Refining a nanobody against a PRC-barrel protein

The site on this PRC-barrel domain-containing protein from Acidimicrobium ferrooxidans poses a mixed chemical problem. Its strands carry aliphatic side chains, its loops are rich in proline, and arginines lie among them. A binder has to cover the nonpolar surface while accommodating both positive charge and exposed backbone.

The target sequence is: MIAMAWLVNERGRVLGTLDAAGPVIWHTEDSHGLLISTPIALWSGLGELGDALALALDRNGLVRSTVRLHPWRPRLVVAPWRIVVLPRALWHDAPPSAGDRLEVRR

The starting nanobody is: QVQLVESGGGLVQAGGSLRLSCAVSGRISGSYAMGWFRQAPGKEREFVATIIWSDGRTLYADSVKGRFTISRDTAKNMVFLQMNSLKIEDTALYYCAVLEIPGEGAGGIDFDPDYWGQGTQVTVSS

Predicted starting complex, target first:
Amino acid sequence: MIAMAWLVNERGRVLGTLDAAGPVIWHTEDSHGLLISTPIALWSGLGELGDALALALDRNGLVRSTVRLHPWRPRLVVAPWRIVVLPRALWHDAPPSAGDRLEVRR
Amino acid sequence: QVQLVESGGGLVQAGGSLRLSCAVSGRISGSYAMGWFRQAPGKEREFVATIIWSDGRTLYADSVKGRFTISRDTAKNMVFLQMNSLKIEDTALYYCAVLEIPGEGAGGIDFDPDYWGQGTQVTVSS
Repeated sequence: MIAMAWLVNERGRVLGTLDAAGPVIWHTEDSHGLLISTPIALWSGLGELGDALALALDRNGLVRSTVRLHPWRPRLVVAPWRIVVLPRALWHDAPPSAGDRLEVRR
Repeated sequence: QVQLVESGGGLVQAGGSLRLSCAVSGRISGSYAMGWFRQAPGKEREFVATIIWSDGRTLYADSVKGRFTISRDTAKNMVFLQMNSLKIEDTALYYCAVLEIPGEGAGGIDFDPDYWGQGTQVTVSS
């Protein structure tokens, strides 16, 4: 079952929709981000990947770190609680930064 | 200075089991995870499993999920990989690694051979 959620910033702007994903990432799409409900994920560096940004979230929705992700470079991403992956297409004006507070709404 | 010594590799028949051990010496400051990686001849290094040291949460590669189990002994400063139902394609040099987590325990970790042990060979025969 695909779970859909909305990523919302402190000003109430919807930054995009999120599909639930497992912690090993082989595929991204431009239409939505990924919600990984574990504190560690592997960006495989293989498969159908595009440029993306991982947001390492704590339980209060604070972005503790951002991690650039590239289609040919594997990386591990570690967060206090959850990880959101935003494809470049969803960065719009500017992607979230460390220190931003975000909400995942269902 | 952190040193990693893997052991427990060997020759095993398909369907068999092995238990790898990794002894960690030296002091690791801050947050970290321990991981197992493997490399077969002519292939790129492949992530196998990791365990977050502080809380024991784990992550497995899809190819080993359900067959391999990573565990830790915090008192002995050791990490283990229990490998069951071994297949010929599991043949590889297996490396233990320390995966330092930047900042206050959040960030990205590049795979860098300077964080690896020398490896232990696992060979699975038919």

All structures and changes in binding described here come from computation, not measurement. Residues are numbered sequentially along each chain, without an antibody numbering scheme. Each variant is built on and compared with the reference, the best design so far, which is initially the starting nanobody.

1. The first replacement is Asp110 to Trp in the nanobody's CDR3, where the aspartate forms a salt bridge with target Arg75. In silico, affinity falls far below that of the reference. No reliable pose emerges, but a plausible reason is that a bulky, neutral indole cannot supply the arginine's countercharge.

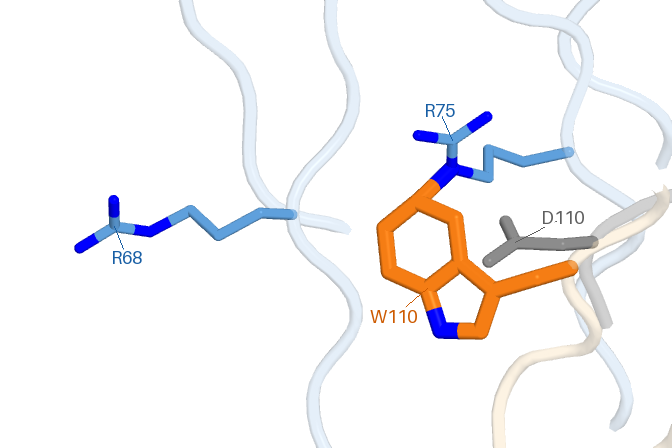
Asp110 to Trp beside target Arg68 and Arg75, with the old side chain gray, the new one orange and target residues blue. Dashes in these pictures mark polar contacts in a single prediction; the text counts only contacts that most of the models share.

2. This variant combines Arg57 to Pro in CDR2 with Leu99 to Phe and Asp110 to Leu in CDR3. Arg57 rests on target Pro39, Leu99 grazes target Leu76, and Asp110 pairs with target Arg75. Predicted binding deteriorates sharply, and the complex cannot be placed with confidence. Losing the carboxylate again may be enough, although the other replacements could contribute.

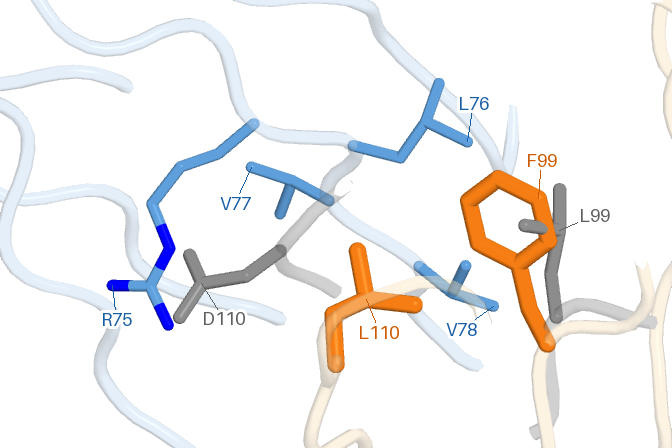
Asp110 to Leu and Leu99 to Phe, laid onto the earlier pose, near target Arg75, Leu76, Val77 and Val78.

3. Ile101 to Asn, Ala106 to Leu and Gly107 to Leu all fall in CDR3. Ile101 lies against target Val78, Ala106 meets target Pro80, and Gly107 makes a main-chain hydrogen bond with Val78. Following these replacements, the target is expected to be bound far worse than by the reference. With no dependable pose, I can only suggest that the asparagine weakens a nonpolar contact or the leucines crowd the backbone pairing.

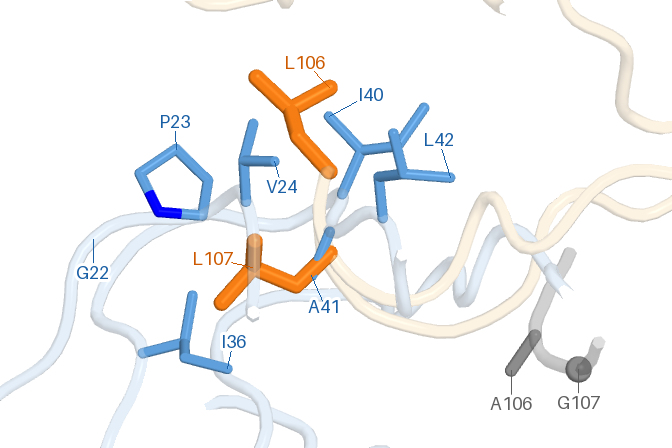
Ala106 to Leu and Gly107 to Leu, laid onto the earlier pose, with target residues including Pro23, Val24, Ile40 and Leu42.

4. Ile109 to Val shortens a CDR3 residue whose backbone hydrogen-bonds to that of target Leu76. Should it be adopted, the target is predicted to be held more tightly, and this variant becomes the reference. The hydrogen bond persists, so the contacts do not explain the gain. Perhaps valine keeps the β-branching that favors an extended chain while fitting more easily.

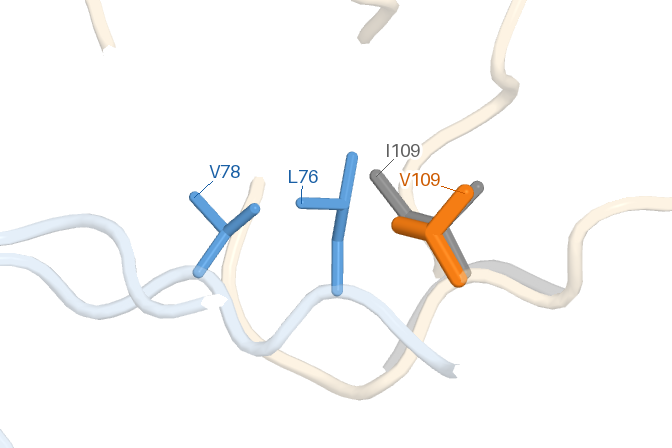
Ile109 to Val beside target Leu76 and Val78.

5. Leu59 to Asn in CDR2 accompanies Ala106 to Gly and Val109 to Leu. Leu59 covers target Pro23, Ile40, Ala41 and Leu42, Ala106 touches target Pro80, and Val109 pairs with the backbone of target Leu76. Computed affinity declines steeply, leaving no trustworthy pose. An amide seems a poor match for the nonpolar patch under Leu59, but its effect cannot be separated from the CDR3 changes.

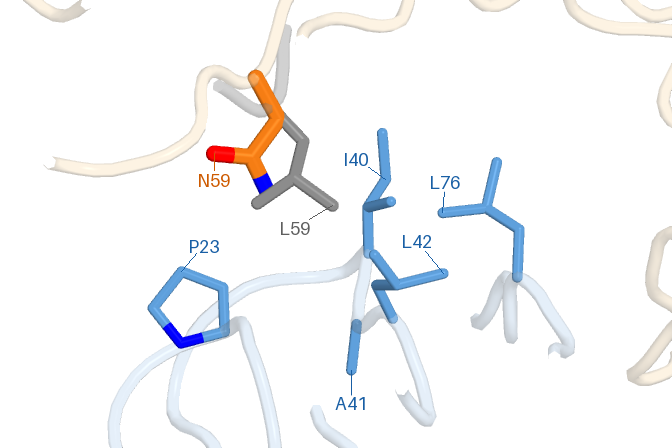
Leu59 to Asn among target Pro23, Ile40, Ala41, Leu42 and Leu76.

6. Thr58 to Phe enlarges a CDR2 residue that only brushes target Ile40. Modelled binding deteriorates, so the reference stands. The ring makes similarly marginal contact with Ile40, while nanobody Arg57 gains a hydrogen bond to the backbone of target Pro80. These contacts do not account for the loss.

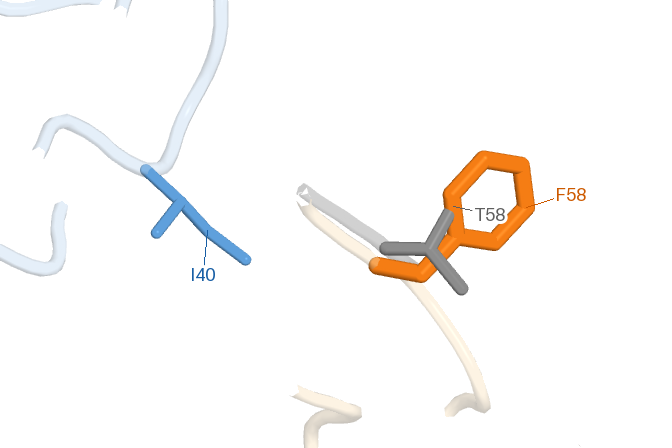
Thr58 to Phe near target Ile40.

7. Phe111 to Pro alters a CDR3 residue that sits against target Leu42, Pro74 and Leu76. The prediction is that the target will be bound much worse than by the reference, and no convincing pose is found. Proline probably reaches too little of this hydrophobic surface, and it may also distort the backbone next to Asp110.

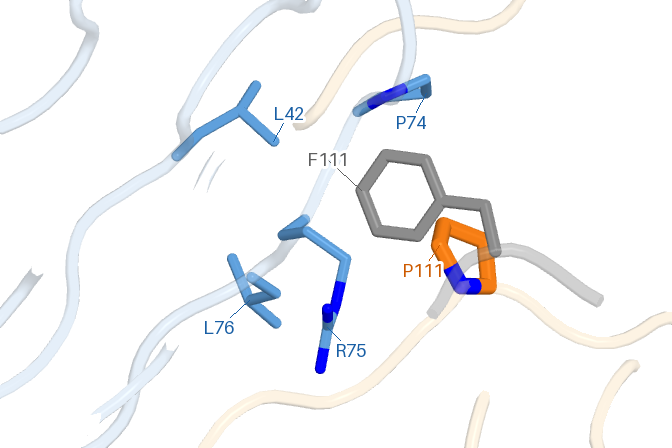
Phe111 to Pro beside target Leu42, Pro74, Arg75 and Leu76.

8. Asp110 to Tyr replaces a carboxylate that, in the current reference, bridges to both Arg73 and Arg75 of the target. With it, the target is expected to be held far more weakly. The tyrosine lies against Arg75 and hydrogen-bonds to it, but the salt bridges are gone. Target Leu76 also gains contact with nanobody Thr50 and loses it with Phe111. A neutral hydrogen bond is apparently a poor substitute for charge pairing here.

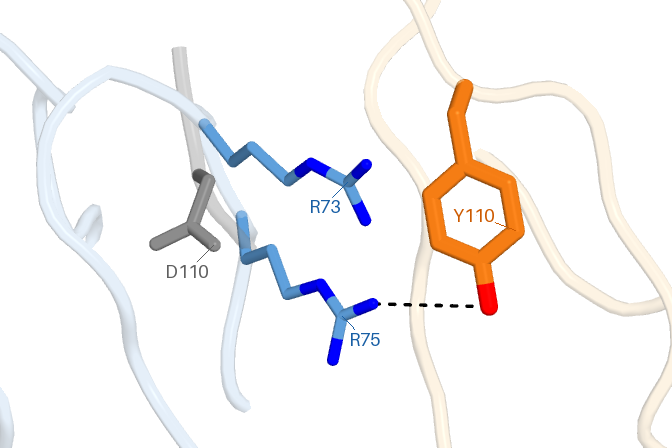
Asp110 to Tyr near target Arg73 and Arg75, with the old binder laid onto the new pose.

9. Phe111 to Leu puts an aliphatic side chain where the ring contacts target Leu42, Pro74 and Leu76. In silico, affinity improves, and this variant becomes the reference, carrying Val109 with it. Leucine keeps Pro74 and Leu76 but gives up Leu42. I infer that fit matters more than coverage: leucine may settle more comfortably than the ring, while offering the reach and ordinary backbone that proline lacks.

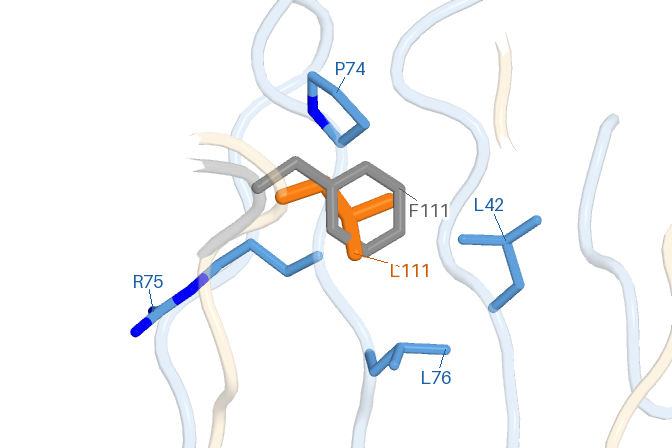
Phe111 to Leu beside target Leu42, Pro74, Arg75 and Leu76.

10. Thr58 to Glu introduces a charge at the CDR2 position that skims target Ile40. Predicted binding deteriorates. The glutamate finds no persistent partner on the target, so its charge seems to earn nothing. As with phenylalanine, the direct contacts say little about the decline.

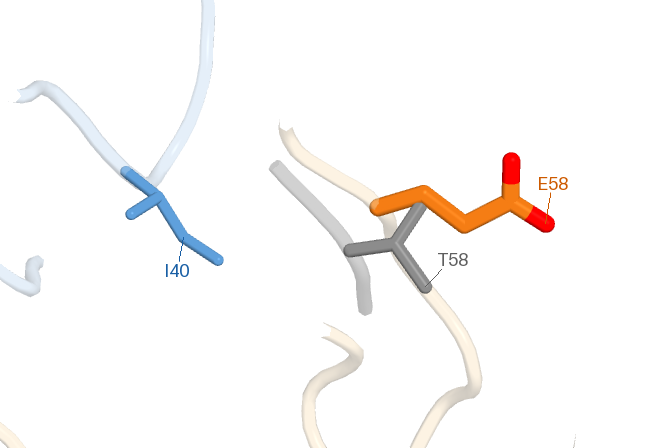
Thr58 to Glu near target Ile40.

11. Ala106 to Gly, Gly108 to Val and Val109 to Ile are made together in CDR3. Ala106 now lightly touches target Arg64, Ser65 and Val78 through Pro80. Gly108 grazes target Val67, Arg75 and Leu76, and Val109 hydrogen-bonds to the Leu76 backbone. The target is expected to be bound far worse than by the reference, with no secure pose. Isoleucine was compatible with a pose in the starting design, so I suspect the other changes, particularly a branched side chain where glycine approaches the strand.

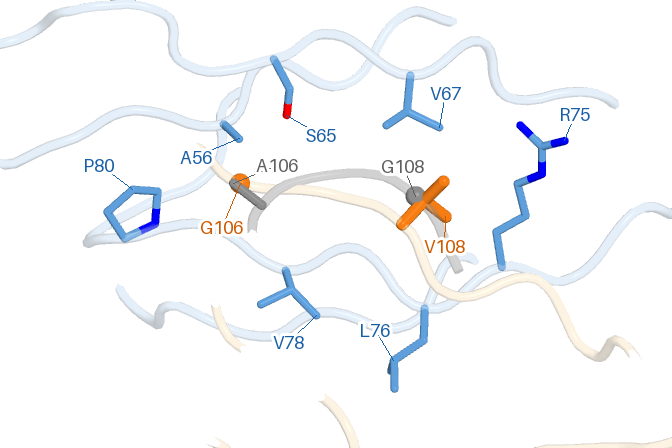
Ala106 to Gly and Gly108 to Val, with target residues including Ser65, Val67, Arg75, Leu76, Val78 and Pro80.

12. Thr50 to Trp enlarges a CDR2 residue that makes only glancing contact with target Leu76. Were it adopted, the computed hold on the target would be much weaker. The indole does pack against Leu76, but framework Asp62 loses its contact with target Val24 and its hydrogen bond to target Trp26. The added bulk probably shifts the nanobody enough to open that edge of the interface.

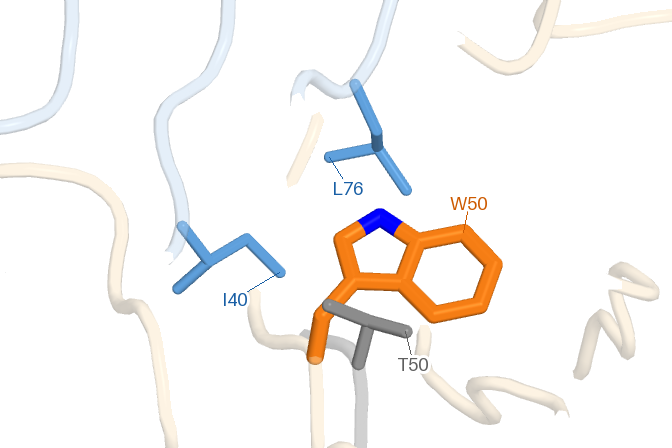
Thr50 to Trp near target Ile40 and Leu76.

13. Here Arg57 to Gln and Thr58 to Val join Asp110 to Gly. The original residues respectively lie on target Pro39, brush target Ile40, and pair with target Arg73 and Arg75. Modelled affinity drops far below that of the reference, and the pose is unresolved. The missing carboxylate is a likely cause, though the CDR2 replacements may share responsibility.

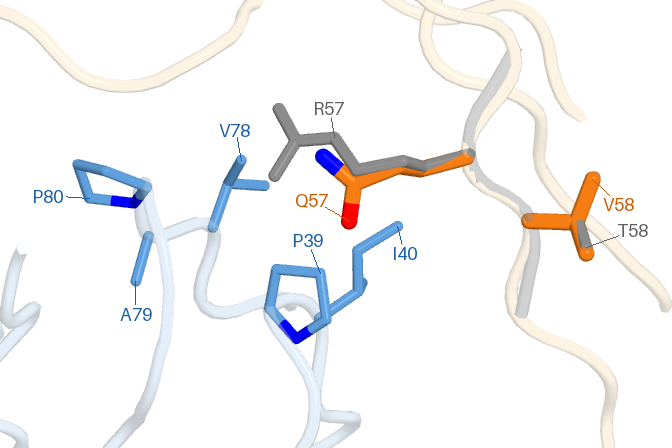
Arg57 to Gln and Thr58 to Val, laid onto the earlier pose, near target Pro39, Ile40, Val78, Ala79 and Pro80.

14. This variant carries Leu59 to Ile, Gly108 to Arg and Asp110 to Asn. Leu59 covers target Pro23 and Ile40 through Leu42, Gly108 skirts target Val67, Arg75 and Leu76, and Asp110 bridges target Arg73 and Arg75. Predicted binding deteriorates severely, without a credible pose. Removing a negative charge and adding a positive one near these arginines is plausibly unfavorable, but no single replacement can be blamed.

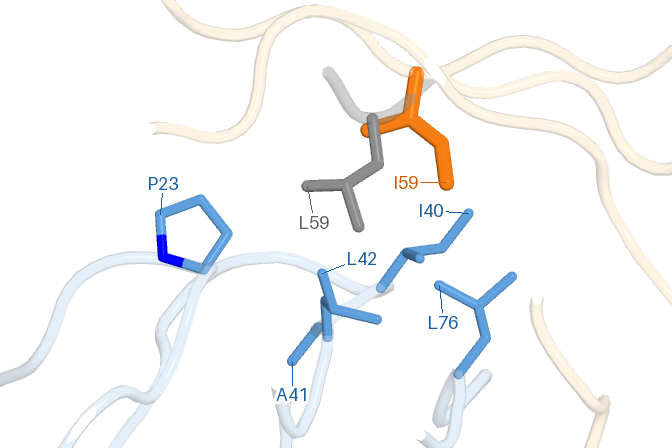
Leu59 to Ile among target Pro23, Ile40, Ala41, Leu42 and Leu76.

15. Leu59 to Pro is combined with Ile101 to Val and Val109 to Pro. Leu59 occupies the patch around target Ile40, Ile101 meets target Val78, and Val109 pairs with the backbone of target Leu76. The target is predicted to be bound far worse than by the reference, and the docking is uncertain. Proline has no amide hydrogen and could disrupt the pairing at 109, while the other replacements may reduce hydrophobic packing.

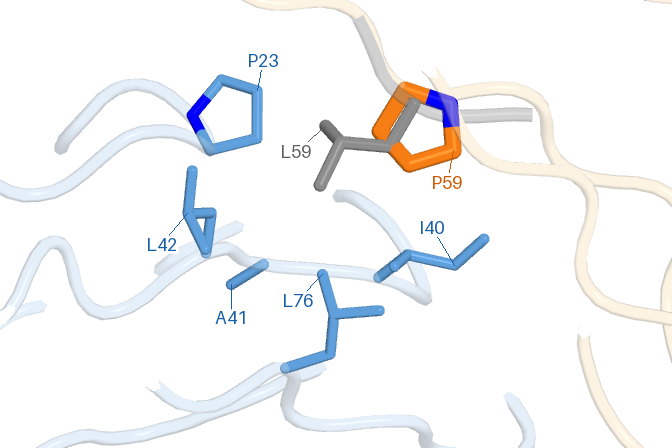
Leu59 to Pro, laid onto the earlier pose, among target Pro23, Ile40, Ala41, Leu42 and Leu76.

16. Ser31 to Pro in CDR1 comes with Thr58 to Phe in CDR2 and Glu104 to Gln in CDR3. Thr58 brushes target Ile40, and Ser31 has no lasting target contact. Nor does Glu104, although it paired with target Arg64 in the starting design. With these replacements, the target is expected to be held more tightly, and the variant becomes the reference. Pro31 stays clear of the target, Phe58 grazes Ile40, and Gln104 just reaches Arg64, which hardly explains the gain. Proline might stiffen CDR1, but none of the three can be credited individually, and Phe58 alone was unfavorable in an earlier background.

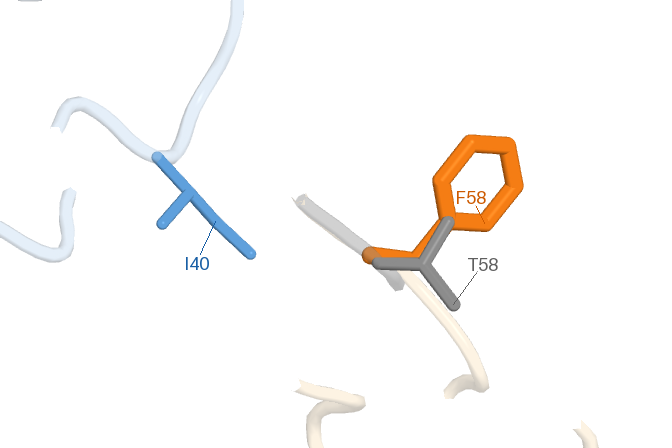
Thr58 to Phe near target Ile40.

Variant 16 is the best design overall, with a confidently modelled interface and predicted binding far better than at the start. It carries Ser31 to Pro, Thr58 to Phe, Glu104 to Gln, Ile109 to Val and Phe111 to Leu.

Its sequence is: QVQLVESGGGLVQAGGSLRLSCAVSGRISGPYAMGWFRQAPGKEREFVATIIWSDGRFLYADSVKGRFTISRDTAKNMVFLQMNSLKIEDTALYYCAVLEIPGQGAGGVDLDPDYWGQGTQVTVSS

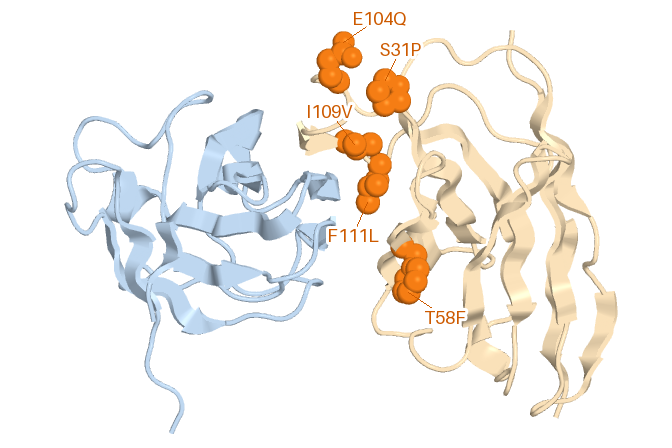
The whole final complex, with the target pale blue, the nanobody pale orange and side chains that differ from the start as orange spheres.

The predictions favor a binder whose CDR3 pairs with the target's strand, with the backbones of Gly107 and Val109 bonded to target Val78 and Leu76. They prefer valine to isoleucine at 109, and leucine to phenylalanine or proline at 111. They most consistently favor aspartate at 110, facing target Arg73 and Arg75, since every variant lacking it fares far worse.

Around this core, the models place mostly nonpolar nanobody side chains on nonpolar surface: Phe47 on target Leu42 and Leu76, Ile52 on Ile40 and Val78, Ile101 on Val78, and Leu59 on Pro23 and Ile40 through Leu42. At the margins, nanobody Arg57 meets target Pro39 and the Ala79 backbone, and Asp62 hydrogen-bonds to target Trp26. Leu59 and the small residues at 106 to 108 seem worth keeping, although they were changed only in combinations. The predictions argue most clearly against a neutral residue at 110, proline at 111, and tryptophan in place of the compact threonine at 50.